# Nanobody variants at the interface with Bordetella YedL

The target is the N-acetyltransferase YedL from Bordetella.

Target sequence: MPAAWAAGPTVQVGDNVTLASYYQIRGADCASLRPPLVRIVQPPRLGTATVVQSQGNSGPGGRCAHTAVPVTQIVYRGTQPGQDTVVWEVTHQPRQPASRRDSAAIVVVPRN

Starting nanobody, numbered sequentially along the chain: QVQLQESGGGLVQAGGSLRLSCAASGRTFSITAMGWYRQAPGKEREFVATITRRGETTYADSVKGRFTISRDNAKNTVYLQMNSLKPEDTAVYYCAAYVGPALNGYYTGYGYLIYWGQGTQVTVSS

Structure prediction before any mutation:
């Protein structure tokens, strides 16, 4: 019987995991800008997904890497083992022409 | 669609060394960088080191000169060589994989999906 590969992160029941982190930076001087808006459009069935606004860091790579910036994050907490899916919509500010959807497939495993 | 498996943690005396490994599987082509974070009891998860696909490295100030991150692209594996370990390095160490920022002009939206490993315990005794 072939093992099913779960796409996306594996998380133990009860743990929080950041699925994505969004920010805006002006490339010329690395000045932080207002982070994108995020809205959950397909909530998970085996856990919870929360949109959290906080102070974080830009990602690795490039001139503005690892810069302290305001971020909008999607945080998942699994409550039952199994395979789960979250879909959310990202809207860049202030004048982005369209929203974009991102998603994660999560494998929730029992706690040791 | 990325899975991460850490290994190499354990108990070591202060001044000692450990080497952590993190193997990535799944859609590894989409990974633009990998790194290590750590979380001590009662504290928030903190950045330790990253390495990009191109080999660019960044370290937290607290580990510079003692820790070295490296990668084996053929195996989709990153390593953290930890030397001169101190009790304050005691933590659960998490591998992280970053999948794709979006970058466009002046109104740039940067974002990444983060995949996490399960963590590996490092304990440094005095």
């Amino acid at each position: 019987m072939p093992a099913a590969w779960a796409a996306g992160p594996t998380v133990q029941v009860g743990d929080n995991v950041t699925l994505a982190s969004y920010y805006q930076i002006r490339g010329a001087d690395c000045a932080s800008l207002r982070p994108p808006l995020v809205r959950i459009v397909q909530p998970p069935r085996l856990g919870t997904a929360t949109v959290v606004q906080s102070q974080g860091n830009s990602g690795p790579g490039g001139r503005c890497a690892h810069t302290a910036v305001p971020v909008t994050q999607i945080v998942y907490r699994g409550t039952q083992p199994g395979q789960d899916t979250v879909v959310w919509e990202v809207t860049h500010q202030p004048r982005q022409p369209a929203s974009r959807r991102d998603s994660a497939a999560i494998v929730v495993v029992p706690r040791n | 669609q990325v899975q991460l498996q850490e290994s190499g943690g354990g108990l070591v005396q202060a001044g000692g060394s450990l080497r952590l490994s993190c193997a990535a599987s799944g859609r590894t082509f989409s990974i633009t960088a990998m790194g290590w974070y750590r979380q001590a009891p009662g504290k928030e998860r903190e950045f330790v080191a990253t390495i990009t696909r191109r080999g660019e490295t960044t370290y937290a100030d607290s580990v510079k000169g003692r820790f070295t991150i490296s990668r084996d692209n053929a195996k989709n594996t990153v390593y953290l060589q930890m030397n001169s370990l101190k009790p304050e390095d005691t933590a659960v160490y998490y591998c992280a994989a970053y999948v794709g920022p979006a970058l466009n002009g002046y109104y740039t939206g940067y974002g990444y999906l983060i995949y996490w490993g399960q963590g590996t315990q490092v304990t440094v005794s005095s």

All structures and outcomes are computed rather than measured, with changes in predicted binding taken from the score a structure prediction model gives each variant's interface.

## CDR3 positions 110 to 113 and CDR2 position 52

The CDR3 mutant L113->K is superior by the score to the starting nanobody. The leucine rests against target W88. Lysine keeps that contact and also lies against target D102, forms a salt bridge with it and donates a hydrogen bond to the backbone of target S103. Binder Q118 gains a contact with target T10 as well. Lysine probably suits the site because its aliphatic stem can stand in for leucine while its amine reaches polar partners. This mutant becomes the reference, the design on which mutations are made and judged until a superior one replaces it.

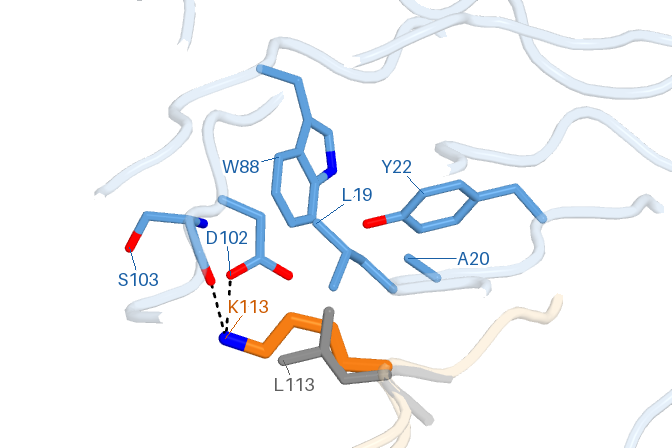
L113->K, with the old side chain in gray, the new one in orange and target residues, including W88, D102 and S103, in blue. Only one of the repeated predictions is pictured each time, with dashes for its possible hydrogen bonds; some don't hold up in repeat predictions, and the text doesn't count them.

Y112->L, one position earlier, is far inferior by the score. In the reference, binder Y112 shares a main-chain hydrogen bond with target S21 and sits against target S21, Y23 and G59. With leucine, the model cannot place the nanobody reliably, so no new contacts can be assigned. A branched aliphatic group may be unable to cover the surface that the flat ring spans.

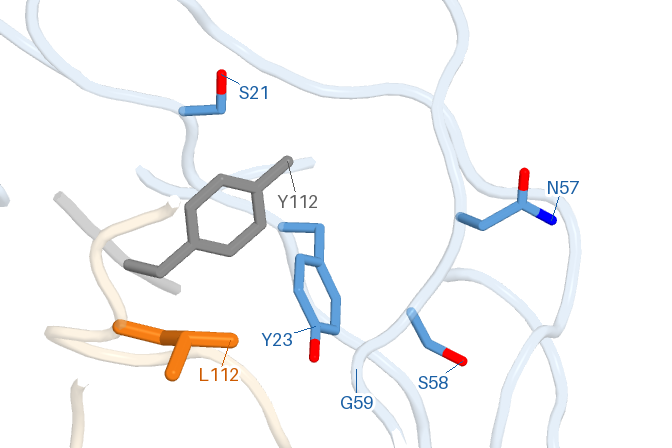
Y112->L, shown with target S21, Y23 and G59.

By the score, the CDR3 mutation G111->S is inferior to the reference. The glycine only grazes target S21, Y22 and Y23, whereas serine hydrogen-bonds to target Q24 and H92 and leans on the latter. The nanobody moves, however, and loses the hydrogen bond from its T58 to target H66, along with the packing of its K113 and I114 against target D102 and T18, respectively. The local gains appear not to repay these losses.

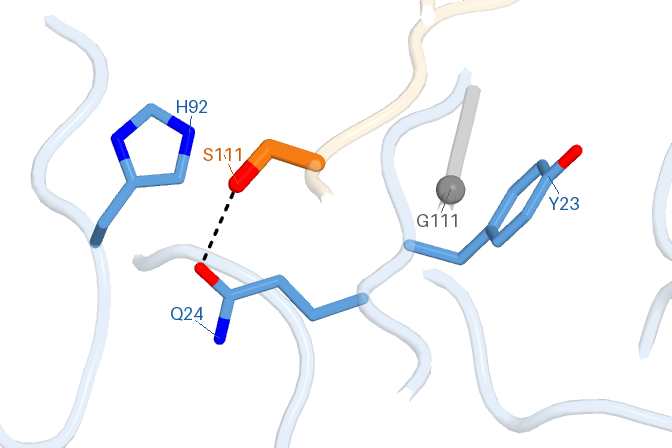
G111->S near target Y23, Q24 and H92, with the old binder superposed on the new pose.

In CDR2, T52->E gives a mutant that is far inferior by the score. The threonine lies against P60 and G61 in a target loop, and the glutamate mutant yields no dependable model of the complex. A plausible reading is that a long, charged side chain fits poorly against proline and glycine, neither of which offers a compensating charge.

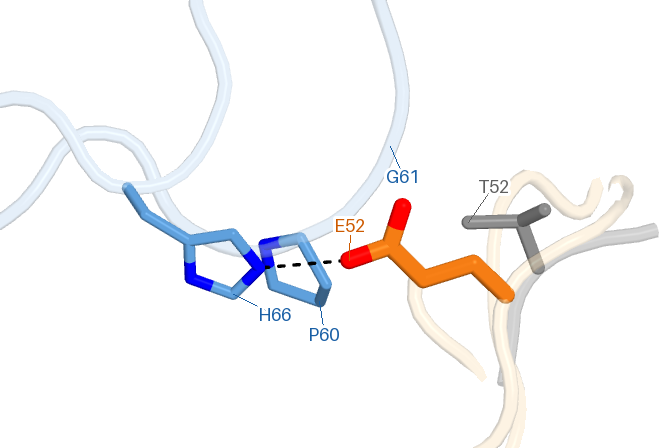
T52->E, shown with target P60, G61 and H66.

K113->S, in CDR3, is inferior by a wide margin in the score. Serine makes only glancing contact with target L19, A20, Y22 and D102. Gone are the lysine's packing against target W88, its salt bridge to target D102 and its hydrogen bond to target S103. Polarity alone thus seems insufficient here, and the side chain probably needs the length to reach its partners.

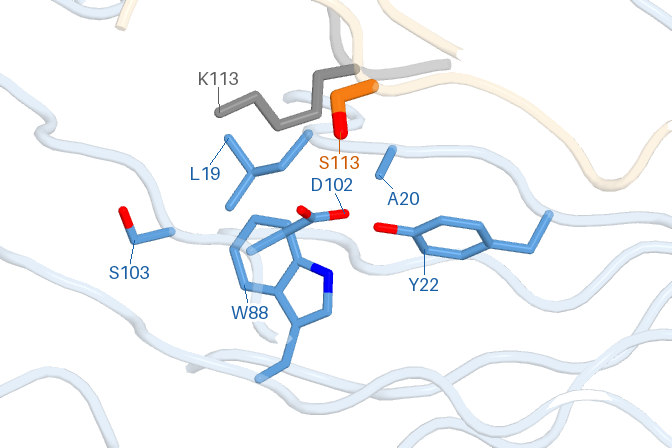
K113->S, shown with target W88, D102 and S103.

The score rates the CDR2 mutant T52->W far inferior to the reference. Threonine touches both P60 and G61 of the target, but tryptophan, despite its size, retains only P60. A new main-chain hydrogen bond between binder T108 and target I25 does not compensate. The indole is probably too bulky to let CDR2 settle against this loop.

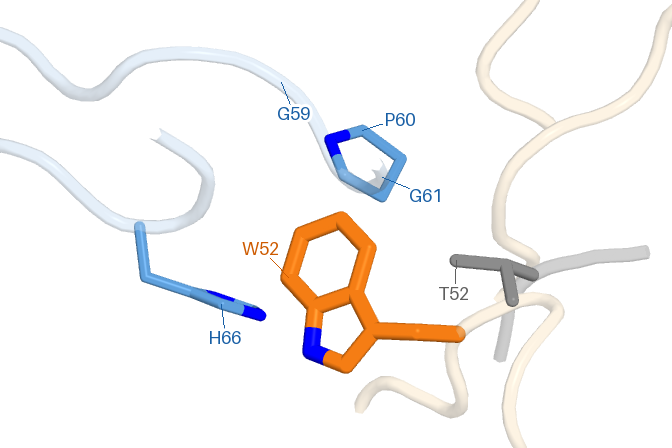
T52->W beside target G59, P60, G61 and H66.

With Y110->H in CDR3, the nanobody is far inferior by the score. The tyrosine lies against target Y23, and the two residues are also hydrogen-bonded through their backbones. The placement of the histidine mutant is too uncertain to interpret. Since histidine has the same backbone groups, the result suggests that the larger, more hydrophobic tyrosine ring helps hold this segment in position.

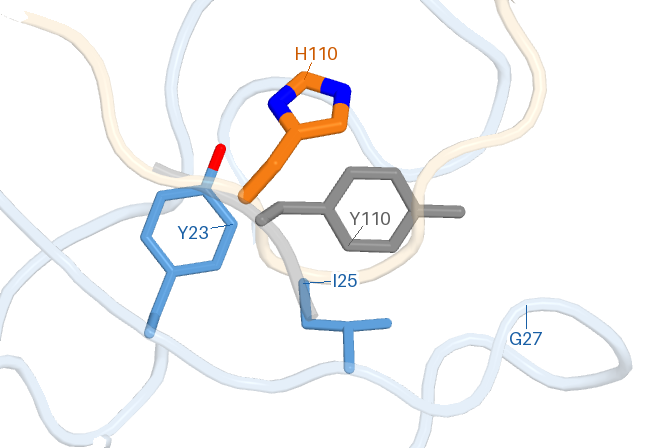
Y110->H near target Y23, I25 and G27, with the mutant superposed on the earlier design's pose.

G111->L is far inferior by the score. Where glycine scarcely meets the target, leucine presses against target Y22, Q24, P36 and H92, and the nanobody is repositioned. Binder Y110 trades its main-chain hydrogen bond with target Y23 for one with target I25, and binder Y112 loses both its hydrogen bond and its packing with target S21. New contacts from binder Y98 to target G59 and from binder Y110 to target G27 do not make up the difference. A side chain here seems to be accommodated only at the expense of the surrounding interface, and the reference still carries L113->K alone.

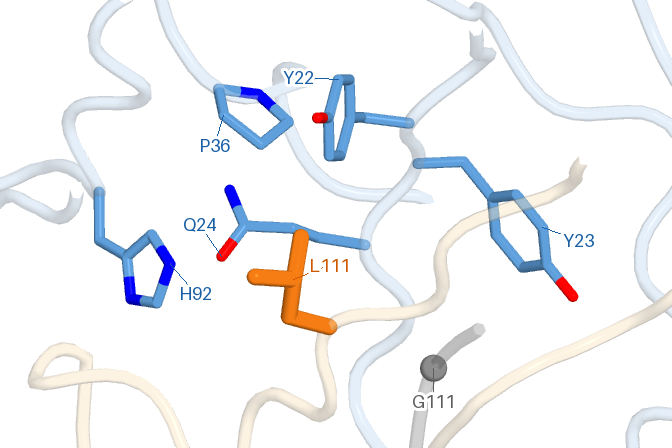
G111->L among target Y22, Q24, P36 and H92, with the old binder superposed on the new pose.

## CDR3 along target S21 to G27, and the surroundings of target P60

G109->D, in CDR3, is superior by the score. The glycine lies at the margin of target Y23, Q24 and H92. Aspartate rests against target Y23, hydrogen-bonds to it and pairs its backbone with that of target I25. The nanobody adjusts its position, gaining a hydrogen bond from its Q39 to target D15 and a main-chain bond from its Y107 to target G27. Replacing this flexible glycine may help extend the backbone pairing along the target, so movement of the binder need not be harmful in itself. The reference is now L113->K + G109->D.

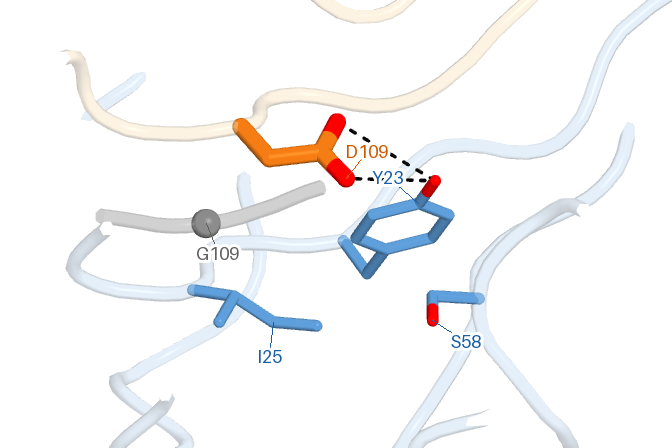
G109->D near target Y23, I25 and S58, with the old binder superposed on the new pose.

Against this reference, Y112->I is far inferior by the score. The tyrosine still bonds to the backbone of target S21 and bridges target S21, Y23 and G59, whereas the isoleucine mutant has no reliably predicted binding mode. As with leucine, hydrophobicity apparently cannot substitute for the shape and reach of tyrosine.

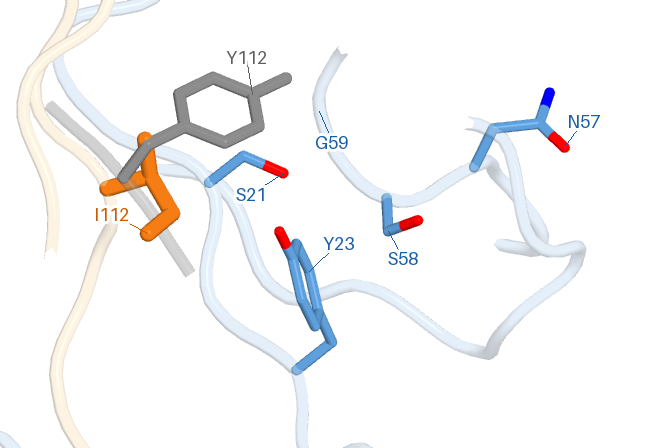
Y112->I near target S21, Y23 and G59, with the mutant superposed on the earlier design's pose.

Y98->F, near the start of CDR3, leaves the score essentially unchanged. Both rings lie against target P60, which suggests that the hydroxyl adds little to this contact. Aromatic faces commonly pair well with proline rings, and phenylalanine preserves that arrangement. The reference keeps Y98.

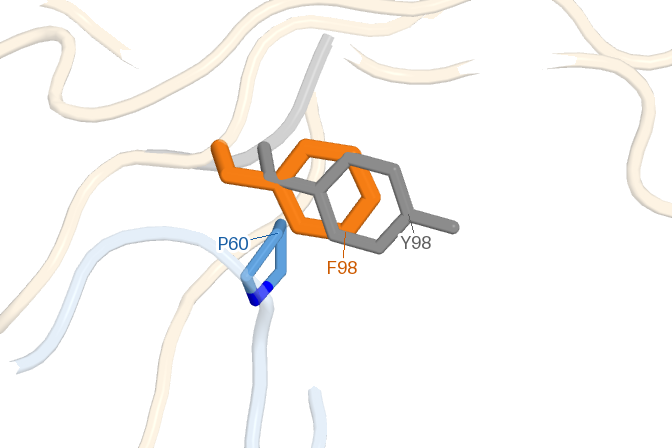
Y98->F beside target P60.

The CDR3 mutant T108->H is on a par with the reference by the score. Threonine sits against target Q24, while histidine hydrogen-bonds to that residue and leans on target R26. The two sets of interactions appear to be of similar value, perhaps because a new hydrogen bond must displace bonds to water. The mutation is not carried forward.

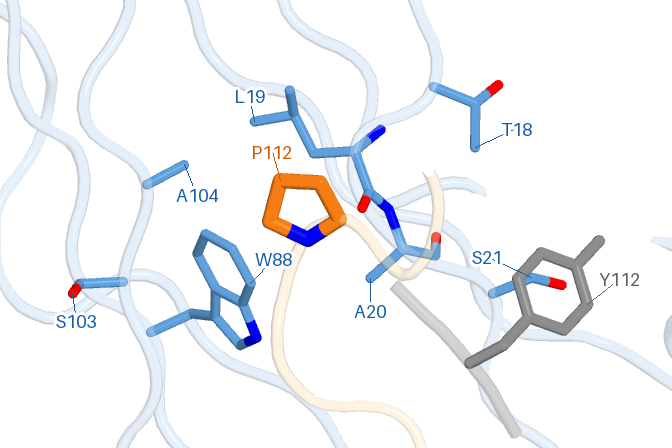
Y112->P near target L19, A20, S21 and W88, with the mutant superposed on the earlier design's pose.



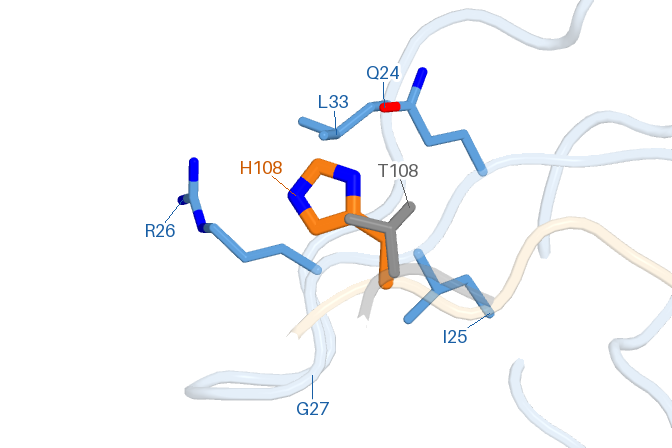
T108->H, shown with target Q24, I25 and R26.

T52->F, in CDR2, proves far inferior by the score. In the current reference the threonine contacts target P60, and phenylalanine keeps that contact while adding target H66. The contacts alone do not explain the drop. Taken with the glutamate and tryptophan mutants, it suggests that this position needs a compact side chain.

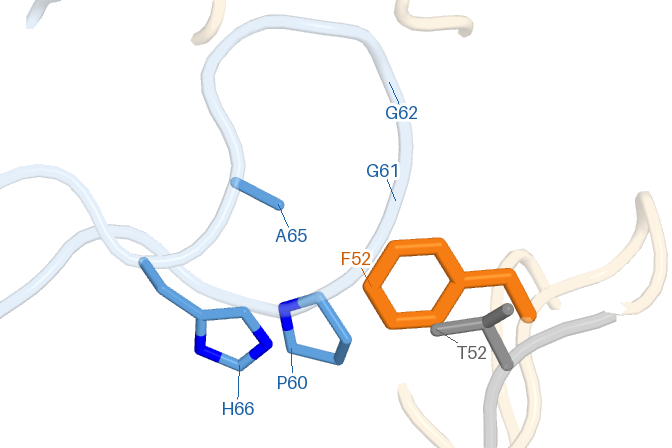
T52->F, shown with target P60, G61 and H66.

The score rates the CDR3 mutation Y107->D superior to the reference. The tyrosine shares a main-chain hydrogen bond with target G27, whereas aspartate only brushes target I25 and G27. The gains lie elsewhere: binder Y106 now rests against target G27 and R63, and binder I114 against target L19. The benefit is therefore probably indirect, with the smaller residue letting the loop seat its neighbor more closely. The reference becomes L113->K + G109->D + Y107->D.

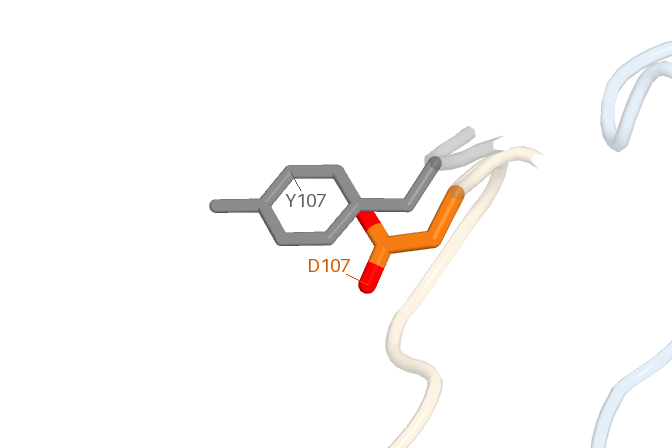
Y107->D, with no target residue near enough to be drawn.

G111->D is far inferior to the new reference by the score. In place of glycine's marginal contacts, aspartate hydrogen-bonds to target Q24 and H92, lies against H92 and forms a salt bridge with target R100. The nanobody is displaced, so that its Y98 meets target G59 and its T108 and Y110 make main-chain bonds with target G27 and I25, respectively. Meanwhile binder T58 loses its hydrogen bond to target H66, and binder L103 and Y106 come away from target G62 and G27. Serine, leucine and aspartate all add local contacts yet disturb the wider fit, which points to the lack of a side chain as glycine's advantage.

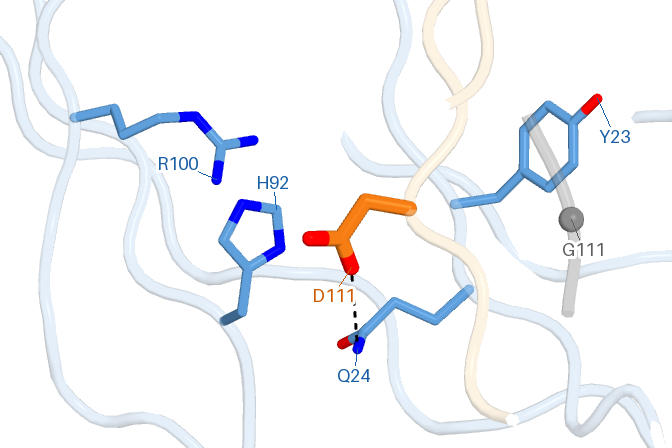
G111->D near target Q24, H92 and R100, with the old binder superposed on the new pose.

## The target segment from G62 to H66

In CDR2, T58->N is comparable to the reference by the score. Threonine both touches target H66 and hydrogen-bonds to it, while asparagine keeps the contact without the bond. That bond seems to contribute little by itself, so its loss is unlikely to be the main cost of G111->S or G111->D. The reference retains T58.

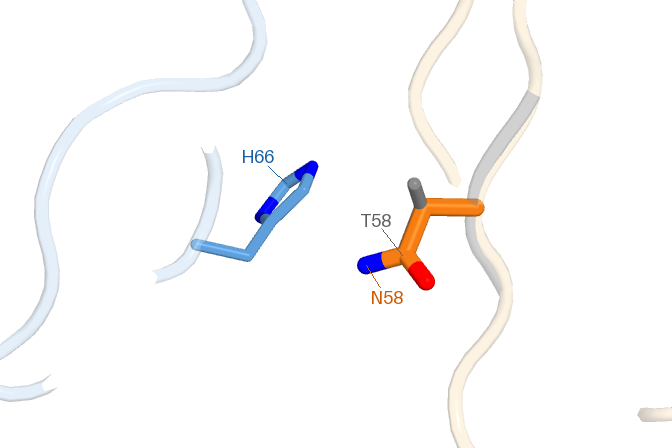
T58->N beside target H66.

T58->L makes no appreciable difference to the score. Leucine also rests against target H66, although its side chain cannot form the threonine's hydrogen bond. The position appears to accept polar and nonpolar residues of moderate size that maintain this contact. The mutation is not adopted.

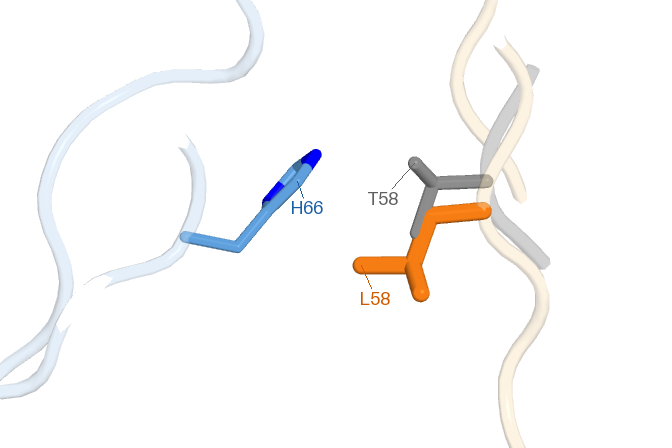
T58->L beside target H66.

The CDR3 mutant L103->S is inferior by the score. Leucine lies against target G62, whereas serine has no consistent partner on the target. Binder Y106 also loses its contact with target G27, and new contacts from binder Q3 to target W5 and from binder T108 to target Q24 do not offset the losses. Leucine may brace this part of CDR3 against the backbone that the target's glycine leaves exposed, and it stays in the reference.

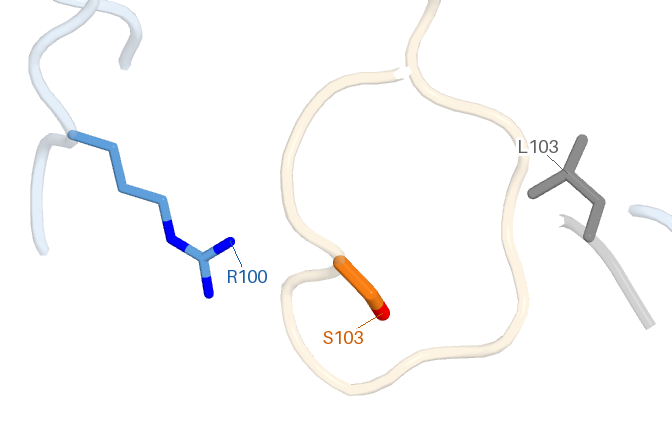
L103->S, shown with target R100 and with the old binder superposed on the new pose.

## The complete interface

The best design in the series is L113->K + G109->D + Y107->D. It is far superior to the starting nanobody by the score, and its interface is predicted with confidence.

Final sequence: QVQLQESGGGLVQAGGSLRLSCAASGRTFSITAMGWYRQAPGKEREFVATITRRGETTYADSVKGRFTISRDNAKNTVYLQMNSLKPEDTAVYYCAAYVGPALNGYDTDYGYKIYWGQGTQVTVSS

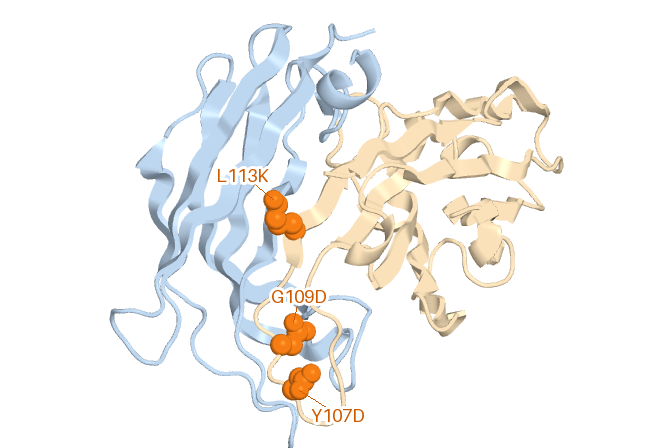
The final complex, with the target in pale blue, the binder in pale orange and the side chains that differ from the start as orange spheres.

The predictions favor a binder whose CDR3 runs backbone to backbone along the target, with binder D109, Y110, Y112 and I114 bonded to target I25, Y23, S21 and L19, respectively. The framework extends this surface, through binder W116 against target P9 and V17 and a salt bridge from binder R45 to target D15, although neither position is varied here.

Within CDR3, the preferred side chains are tyrosines at 110 and 112 and a long, positively charged residue at 113 that can reach target D102. Aspartate is favored at binder position 109, where it engages target Y23, and at 107, where it may help binder Y106 settle. Near target P60 to H66, the predictions favor a compact threonine at binder position 52 and leucine over serine at 103. They accept either tyrosine or phenylalanine at binder position 98 and tolerate the substitutions tried at 58 and 108.

The predictions disfavor adding a side chain at binder position 111, placing long or bulky residues at 52, replacing the tyrosines at 110 and 112, and shortening 103 or 113. Added contacts appear to improve predicted binding only when the backbone pairing and the packing around it are preserved.